# Shaping a minibinder for a Corynebacterium SCP orthologue

An arginine, flanked by glutamates, sat on a strand in the binding site of the bacterial SCP orthologue domain-containing protein from Corynebacterium argentoratense. Arginine offers a partner both a positively charged tip and a long stem to pack against.

The target sequence, possibly one domain of the protein: MSAHNTPSINQQVASWARGAAETPSRSLLASAVRETVAYAASLRPGKSVELRVPPFAAAQLIDGPAHKRGTPPNVVEISPKDWILCVLGEQTINDAASASLSGTRAGEVQSVLDHMAG

The starting minibinder, 83 residues long: QEEEEEESRIVIGILPLEINGVKVYLEAYFNEKGELKFRLVPDYNNRIKSEEELERFYRENKERIEEALEELEEFLEEEELYQ

Backbone model:
């Protein structure tokens, strides 16, 4: 097979994240978040940054040393709604209202998001 | 051949849990064999600074953590039951 498959975001989920539709079913939202988090981790595999999207998904990503005990971890925690908007390319991780970035490398998640949007 | 023990894990359920001001995350994931596993992850404020502290936290709060485990399992099963 030639090109990798970028997961598409269900239109109801996308519309909901934009504020234009009602909340999707939990199953539909869970699938969208899990698939996009897994895809993000596949684009830049590694253990340097932890991405958390409670309650549905988390992954480690981005190459480099794993978190060492006694040092601040690199963590991004973000709501499902804001995560979906970032995946759609409609906001950056730093501008997302619910995003909590901790650690000097946490912002590198944006480089992964840039590849997801195209 | 030697096996590589480094692997990325995709967490498919994450439940925050706070006990006496200490925050942890209970995470569910599938290992490489496809088996559902759970792990306890300390908060990113680094309040639990060692594996020894994490093990003590688990032992001291076992009932609450096991209840949270059951809640997380039910959360995952309910998603599979909805259409």
């Amino acid at each position: 097979m030639s090109a990798h498959n970028t997961p598409s975001i269900n239109q109801q989920v996308a519309s909901w994240a934009r504020g234009a539709a009602e909340t999707p079913s939990r199953s539909l939202l869970a699938s969208a978040v899990r698939e996009t988090v897994a895809y993000a981790a596949s684009l830049r595999p590694g253990k340097s940054v932890e991405l958390r999207v409670p309650p549905f998904a988390a992954a480690q990503l981005i190459d480099g040393p794993a978190h060492k005990r006694g040092t601040p971890p690199n963590v991004v925690e973000i709501s499902p709604k804001d995560w979906i908007l970032c995946v759609l390319g409609e906001q950056t991780i730093n501008d997302a209202a619910s995003a909590s970035l901790s650690g000097t490398r946490a912002g590198e998640v944006q480089s992964v998001l840039d590849h997801m949007a195209g | 051949q030697e096996e590589e023990e480094e692997e990325s894990r995709i967490v498919i359920g994450i439940l925050p849990l706070e006990i006496n001001g200490v925050k942890v995350y209970l995470e569910a994931y599938f290992n490489e064999k496809g088996e559902l596993k759970f792990r306890l992850v300390p908060d990113y404020n680094n309040r639990i600074k060692s594996e020894e502290e994490l093990e003590r936290f688990y032992r001291e709060n076992k009932e609450r953590i096991e209840e949270a485990l059951e809640e997380l399992e039910e959360f995952l099963e309910e998603e599979e039951l909805y259409q």

All structures and binding effects described here were computed, and none was measured. In each trial, a script made substitutions in the best binder so far, the incumbent, and the variant was compared with it.

## The binder's helix and nearby loops

Trial 1 changed lysine 49 to tyrosine, and predicted binding was essentially unchanged. The lysine had no stable partner on the target, while the ring rested against target Gly70. That contact brought no clear benefit, so the lysine stayed.

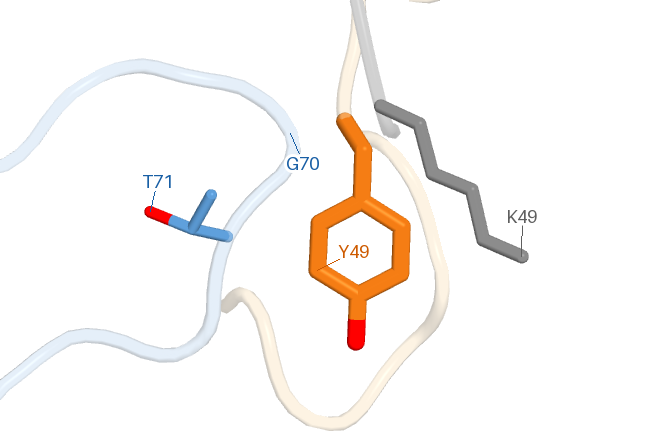
Lysine 49 to tyrosine, with the old side chain in gray, the new one in orange, and target Gly70 and Thr71 in blue. Throughout, dashed lines are the polar contacts of just the one model drawn; the description keeps to bonds found in a majority of the models.

With phenylalanine 75 to aspartate in trial 2, predicted affinity rose, and the variant became the incumbent. The helix's phenylalanine had lain against target Arg26, Pro55 and Phe56, whereas aspartate formed a salt bridge with Arg26. Binder Glu79 also took over from binder Glu78 in pairing with that arginine, and settled against target Ala30 and Phe56. Removing the bulky ring may have mattered as much as adding charge.

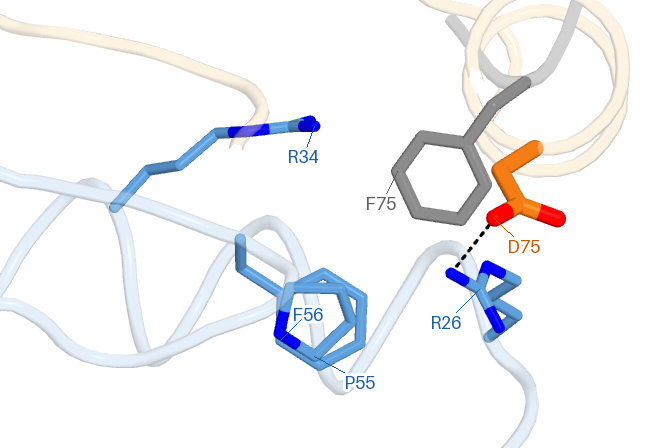
Phenylalanine 75 to aspartate, near target Arg26, Arg34, Pro55 and Phe56.

Trial 3, glutamate 79 to valine, was predicted to impair binding severely and was discarded. The glutamate had bridged target Arg26 and Arg34, which a short, uncharged side chain cannot do. The variant could not be placed reliably on the target.

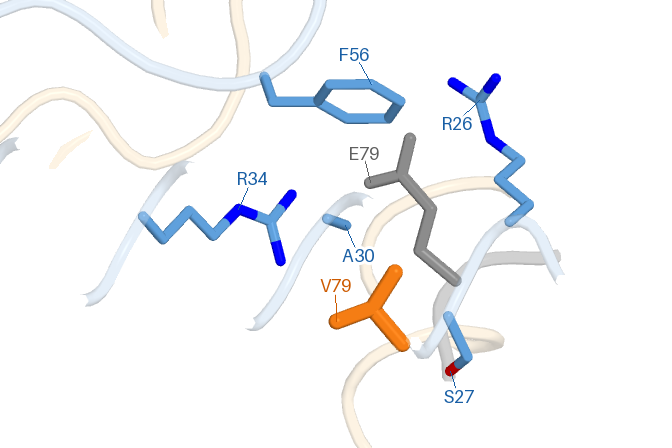
Glutamate 79 to valine, near target Arg26, Ala30, Arg34 and Phe56.

Asparagine 46 to glutamate, in trial 4, left predicted affinity about level and was not kept. This loop position had only grazed target Gly70 and Thr71, and the glutamate found no lasting partner.

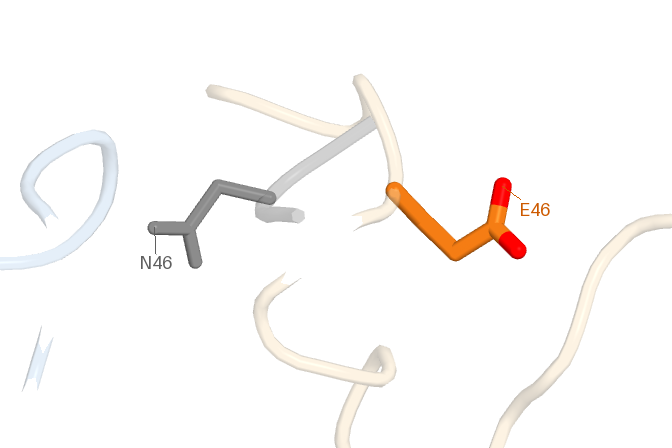
Asparagine 46 to glutamate, with the old binder overlaid on the new pose.

## The first strand and its surroundings

Trial 5 changed isoleucine 14 to tyrosine, and predicted affinity fell sharply. On the binder's first strand, isoleucine had nestled against target Pro54 and Pro55 and made a backbone hydrogen bond with the latter. The variant gave no trustworthy model of the complex, perhaps because the ring was too large for that space. Isoleucine remained.

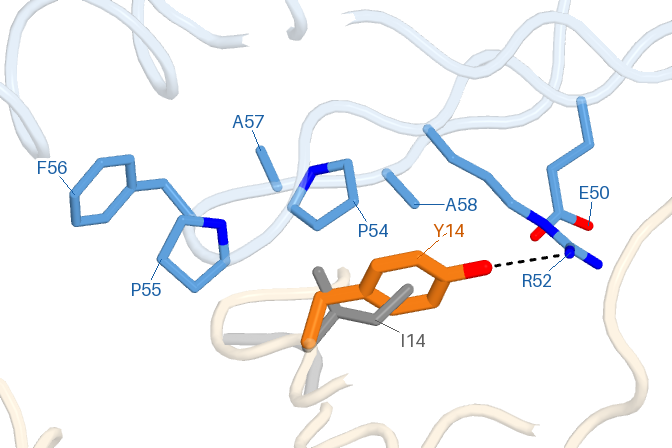
Isoleucine 14 to tyrosine, near target Arg52, Pro54, Pro55 and Ala58.

In trial 6, glutamate 5 to isoleucine made little difference to predicted binding, and the incumbent stood. The glutamate, in the N-terminal loop, had merely brushed target Lys47, and isoleucine made no persistent contact.

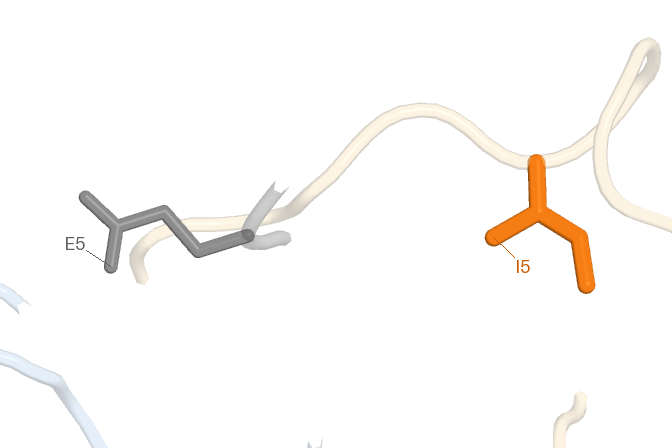
Glutamate 5 to isoleucine, with the old binder superimposed on the new pose.

When trial 7 changed leucine 76 to glutamate, predicted binding was greatly reduced, and no dependable bound arrangement emerged. This helix residue had only skimmed target Arg34, so its contacts did not explain the loss. The leucine, which may have supported the binder's own fold, was retained.

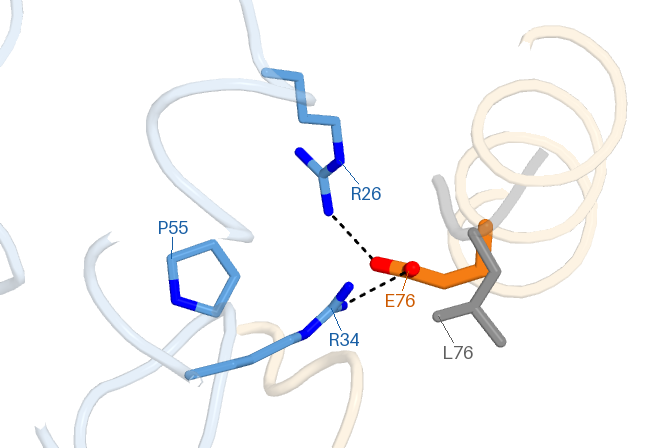
Leucine 76 to glutamate, near target Arg26, Arg34 and Pro55.

Trial 8, arginine 9 to proline, was predicted to improve binding and was carried forward. Both residues made only glancing contact with target Ala58 and Ala59. Nearby, however, binder Glu6 gained a salt bridge to target Lys47, and binder Ser8 a hydrogen bond to target Gln60. Proline restricts the backbone and may have steadied the loop leading into the first strand.

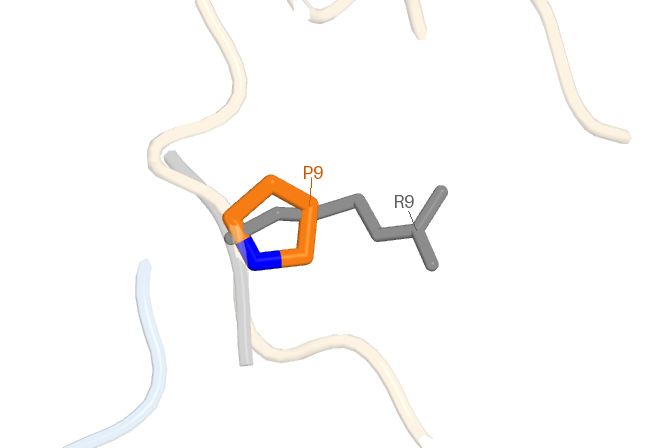
Arginine 9 to proline on the binder.

## Around target Arg69 and Arg52

Trial 9 shortened glutamate 51 to aspartate, with predicted binding about the same. The helix's salt bridge to target Arg69 faded to a marginal contact, and binder Glu6 lost its bridge to target Lys47. The incumbent held.

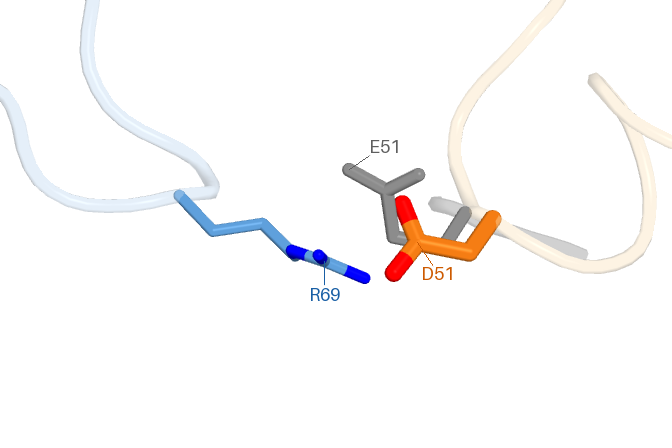
Glutamate 51 to aspartate, beside target Arg69.

Trial 10 combined tyrosine 44 to glutamate with glutamate 51 to aspartate, and predicted affinity rose, so both were kept. The loop's tyrosine had covered target Pro73, Val75 and Ser102 and hydrogen-bonded to Ser100. Glutamate still touched Pro73 and formed a salt bridge with target Arg52, the strand arginine, despite the like charge of target Glu77 nearby. Binder Asp51 preserved the bridge to target Arg69 this time. Since that substitution alone had been neutral, position 44 was the likelier source of the gain.

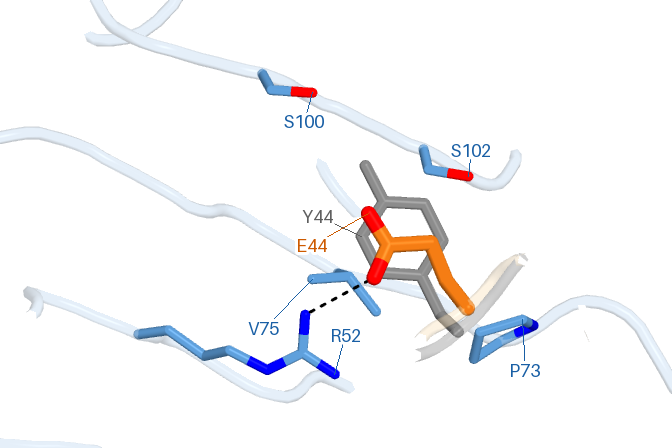
Tyrosine 44 to glutamate, near target Arg52, Pro73, Val75 and Ser102.

After trial 11 changed tyrosine 25 to glutamate, predicted affinity fell steeply, and the variant was dropped. From the second strand, tyrosine had lain against target Arg52 and Glu77 and hydrogen-bonded to the latter. Binder Glu25 and Glu27 now both formed salt bridges with Arg52, while binder Ile14 lost touch with it and binder Asp51 lost its bridge to target Arg69. Extra charge pairing apparently could not replace the ring and its hydroxyl.

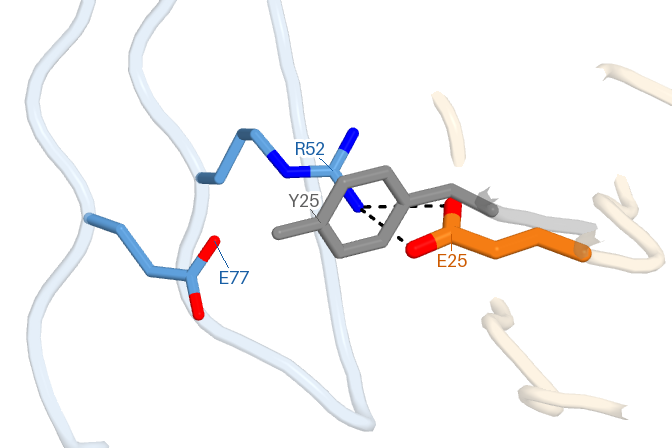
Tyrosine 25 to glutamate, beside target Arg52 and Glu77.

## The strand pairing and the acidic contacts

Trial 12 changed glutamate 6 to phenylalanine, valine 11 to lysine, serine 50 to valine and glutamate 78 to tyrosine. Predicted binding was much reduced, and none was kept. Position 6 lost a backbone hydrogen bond with target Lys47, and binder Glu79 no longer nestled against target Arg26 and Ala30. Binder Lys11 preserved valine's contacts with target Ala58, while the new residues at 50 and 78 had no firm target partner. No single substitution could be blamed.

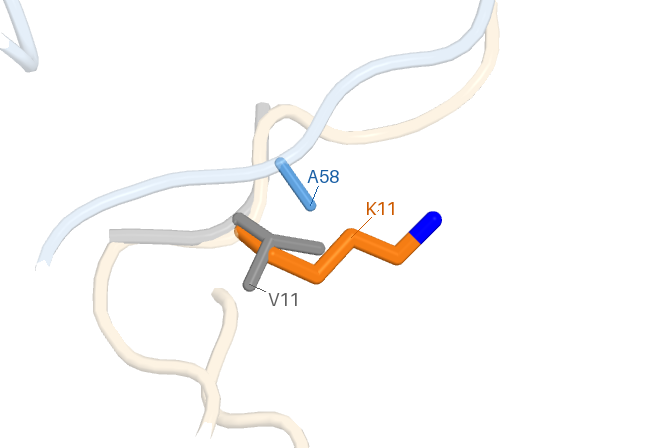
Valine 11 to lysine, beside target Ala58.

Trial 13 brought together glutamate 44 to aspartate, aspartate 51 to glutamate, aspartate 75 to serine and glutamate 79 to histidine. The set was predicted to impair binding greatly and was rejected. These positions lost their salt bridges to target Arg52, Arg69, Arg26 and Arg34, although histidine still fitted against the target helix and hydrogen-bonded to Arg26. The combined loss of charge pairing was a plausible cause.

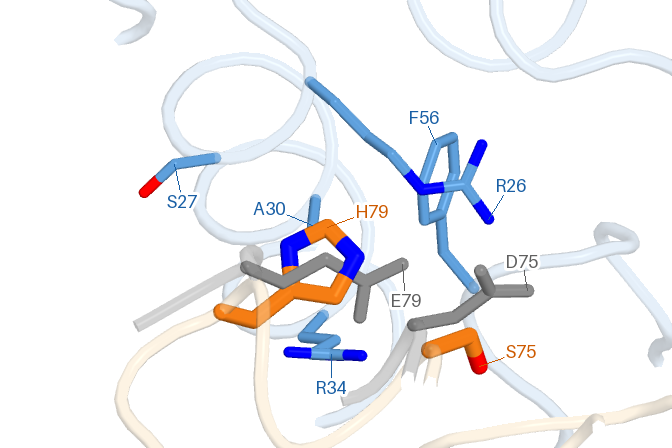
Glutamate 79 to histidine and aspartate 75 to serine, near target Arg26, Ala30, Arg34 and Phe56.

With valine 11 to serine and glutamate 79 to leucine in trial 14, predicted affinity fell far below the incumbent's, and neither was adopted. Serine maintained the backbone pairing with target Ala58. Leucine lay against target Arg26, Ser27 and Ala30 but could not form glutamate's salt bridges. This echoed trial 3, though the serine may also have contributed.

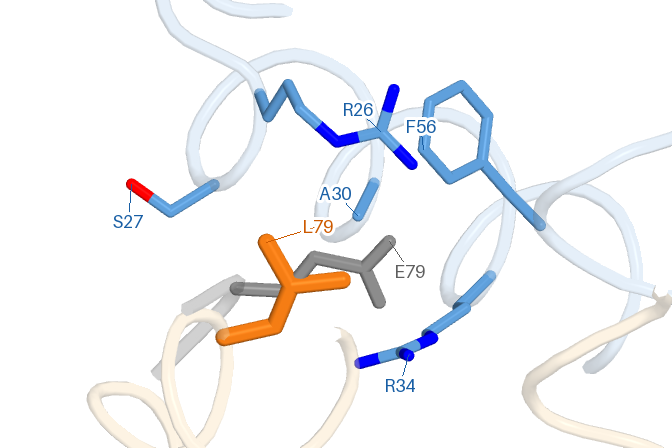
Glutamate 79 to leucine, near target Arg26, Ser27, Ala30 and Arg34.

Trial 15 changed glutamate 44 to alanine, and predicted binding was reduced. Alanine still touched target Pro73 but gave up the salt bridge to target Arg52, suggesting that the bridge was useful. Glutamate stayed.

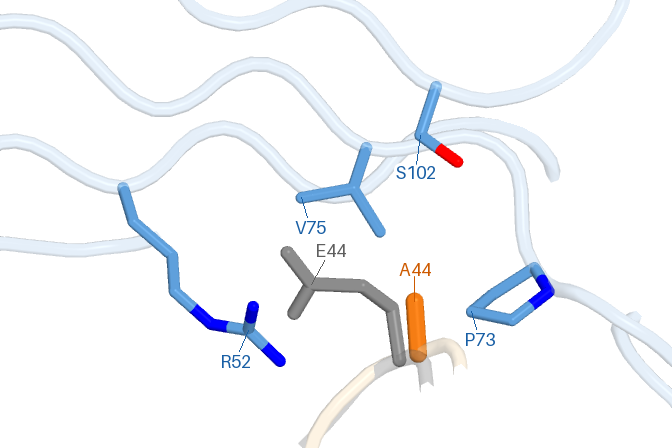
Glutamate 44 to alanine, near target Arg52, Pro73, Val75 and Ser102.

## Along the target's helix and sheet

Trial 16 changed glutamine 1 to asparagine, glutamate 4 to aspartate, isoleucine 10 to phenylalanine and glutamate 27 to tyrosine. Predicted binding was improved, and all four entered the incumbent. Positions 1 and 4 had no stable target contact before or after. Where isoleucine had rested on target Ala38, phenylalanine also reached target Arg34, Val37, Ala57 and Ala59, a largely nonpolar patch between helix and strand. Binder Tyr27 replaced a like-charge encounter with target Glu50 with hydrogen bonds to target Glu50 and Arg52, and leaned on target Ala58. Either ring could have helped, but neither was tested alone.

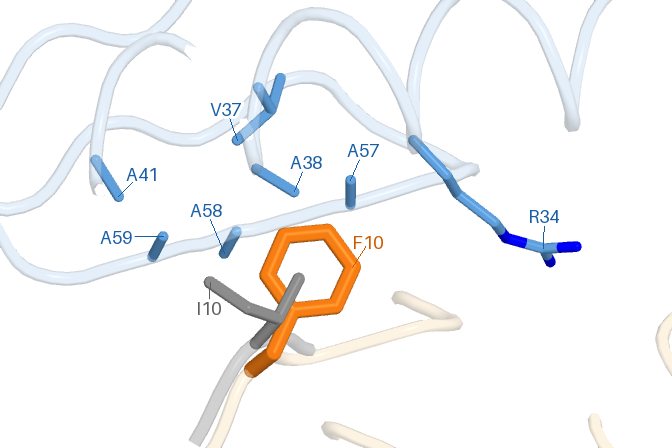
Isoleucine 10 to phenylalanine, among target Arg34, Val37, Ala38, Ala57 and Ala59.

Aspartate 75 to methionine, in trial 17, left predicted binding roughly unchanged, and aspartate was retained. Methionine gave up the salt bridge but lay against target Arg26 and Pro55, while binder Asn46 gained a hydrogen bond to the backbone of target Gly70. A negative charge thus seemed optional at position 75.

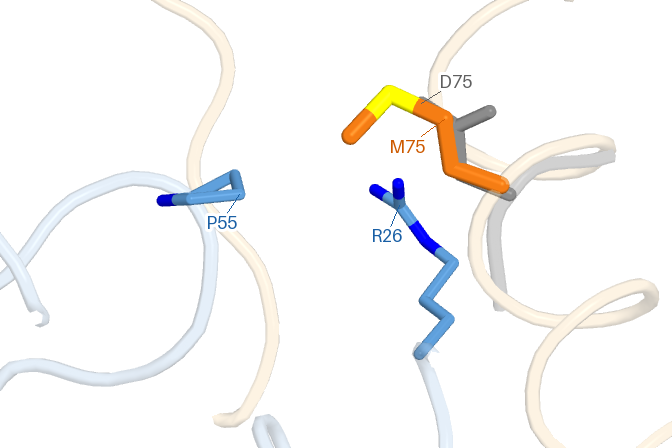
Aspartate 75 to methionine, beside target Arg26 and Pro55.

Trial 18 paired valine 11 to serine with aspartate 75 to methionine, and predicted affinity fell, leaving the incumbent in place. Serine kept the contacts with target Ala58, but binder Ile14 drew away from target Ala57 and Ala58, and methionine rested only on target Pro55. Because methionine alone had been neutral, serine was the likely cause, perhaps because valine is better at holding a strand in shape.

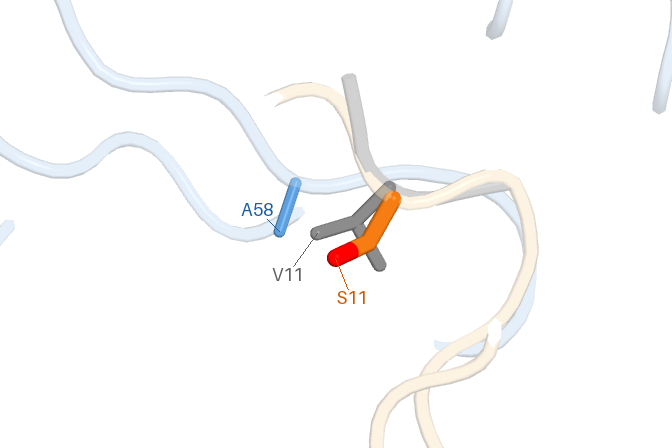
Valine 11 to serine, beside target Ala58.

In trial 19, glutamate 18 to isoleucine barely moved predicted affinity and was not kept. Neither side chain engaged the target from this first-strand position, and binder Glu44 lost contact with target Ser102 at no evident cost.

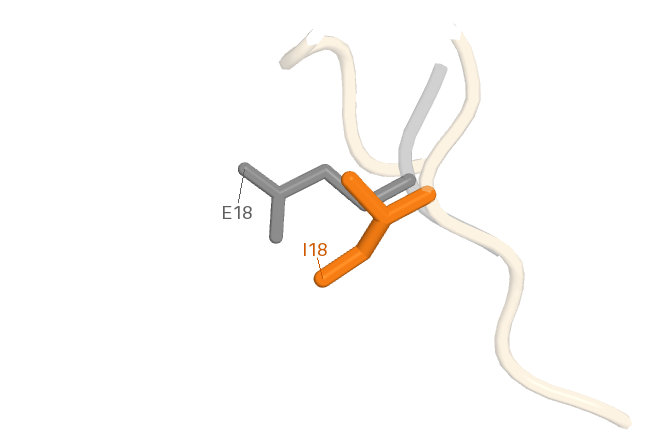
Glutamate 18 to isoleucine on the binder.

## The whole interface

The best design came from trial 16, with a confidently modelled interface and predicted binding far better than at the start. It carried Asn1, Asp4, Pro9, Phe10, Tyr27, Glu44, Asp51 and Asp75.

Its sequence: NEEDEEESPFVIGILPLEINGVKVYLYAYFNEKGELKFRLVPDENNRIKSDEELERFYRENKERIEEALEELEEDLEEEELYQ

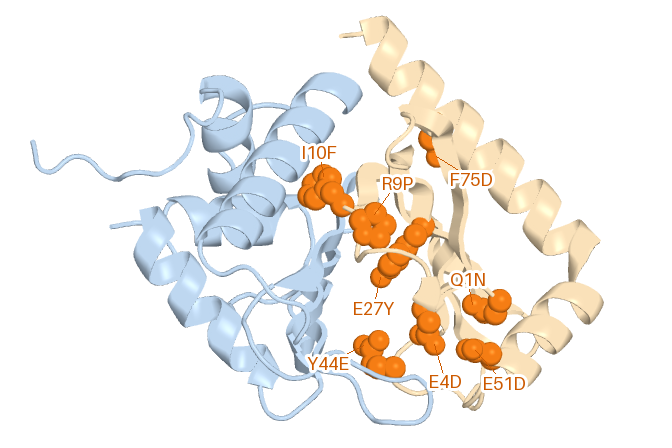
The final complex, with the target in pale blue, the binder in pale orange, and side chains that differ from the start as orange spheres.

The predictions favored a binder strand whose backbone paired with target Pro55 and Ala58, with branched, nonpolar side chains at binder positions 11 and 14 and a proline leading in at 9. Around it, they favored binder Tyr25 against target Arg52 and Glu77 and, as part of a group, binder Phe10 on the nonpolar patch and binder Tyr27 beside target Glu50.

They also favored well-placed acids: binder Glu79 between target Arg26 and Arg34, and binder Glu44 reaching target Arg52. Binder position 51 accepted either acid, and position 75 accepted aspartate or methionine. The substitutions to avoid, by these predictions, were uncharged residues at 79, alanine at 44, tyrosine at 14, probably serine at 11, and glutamate at 25 or 76, even on a target site so rich in arginine.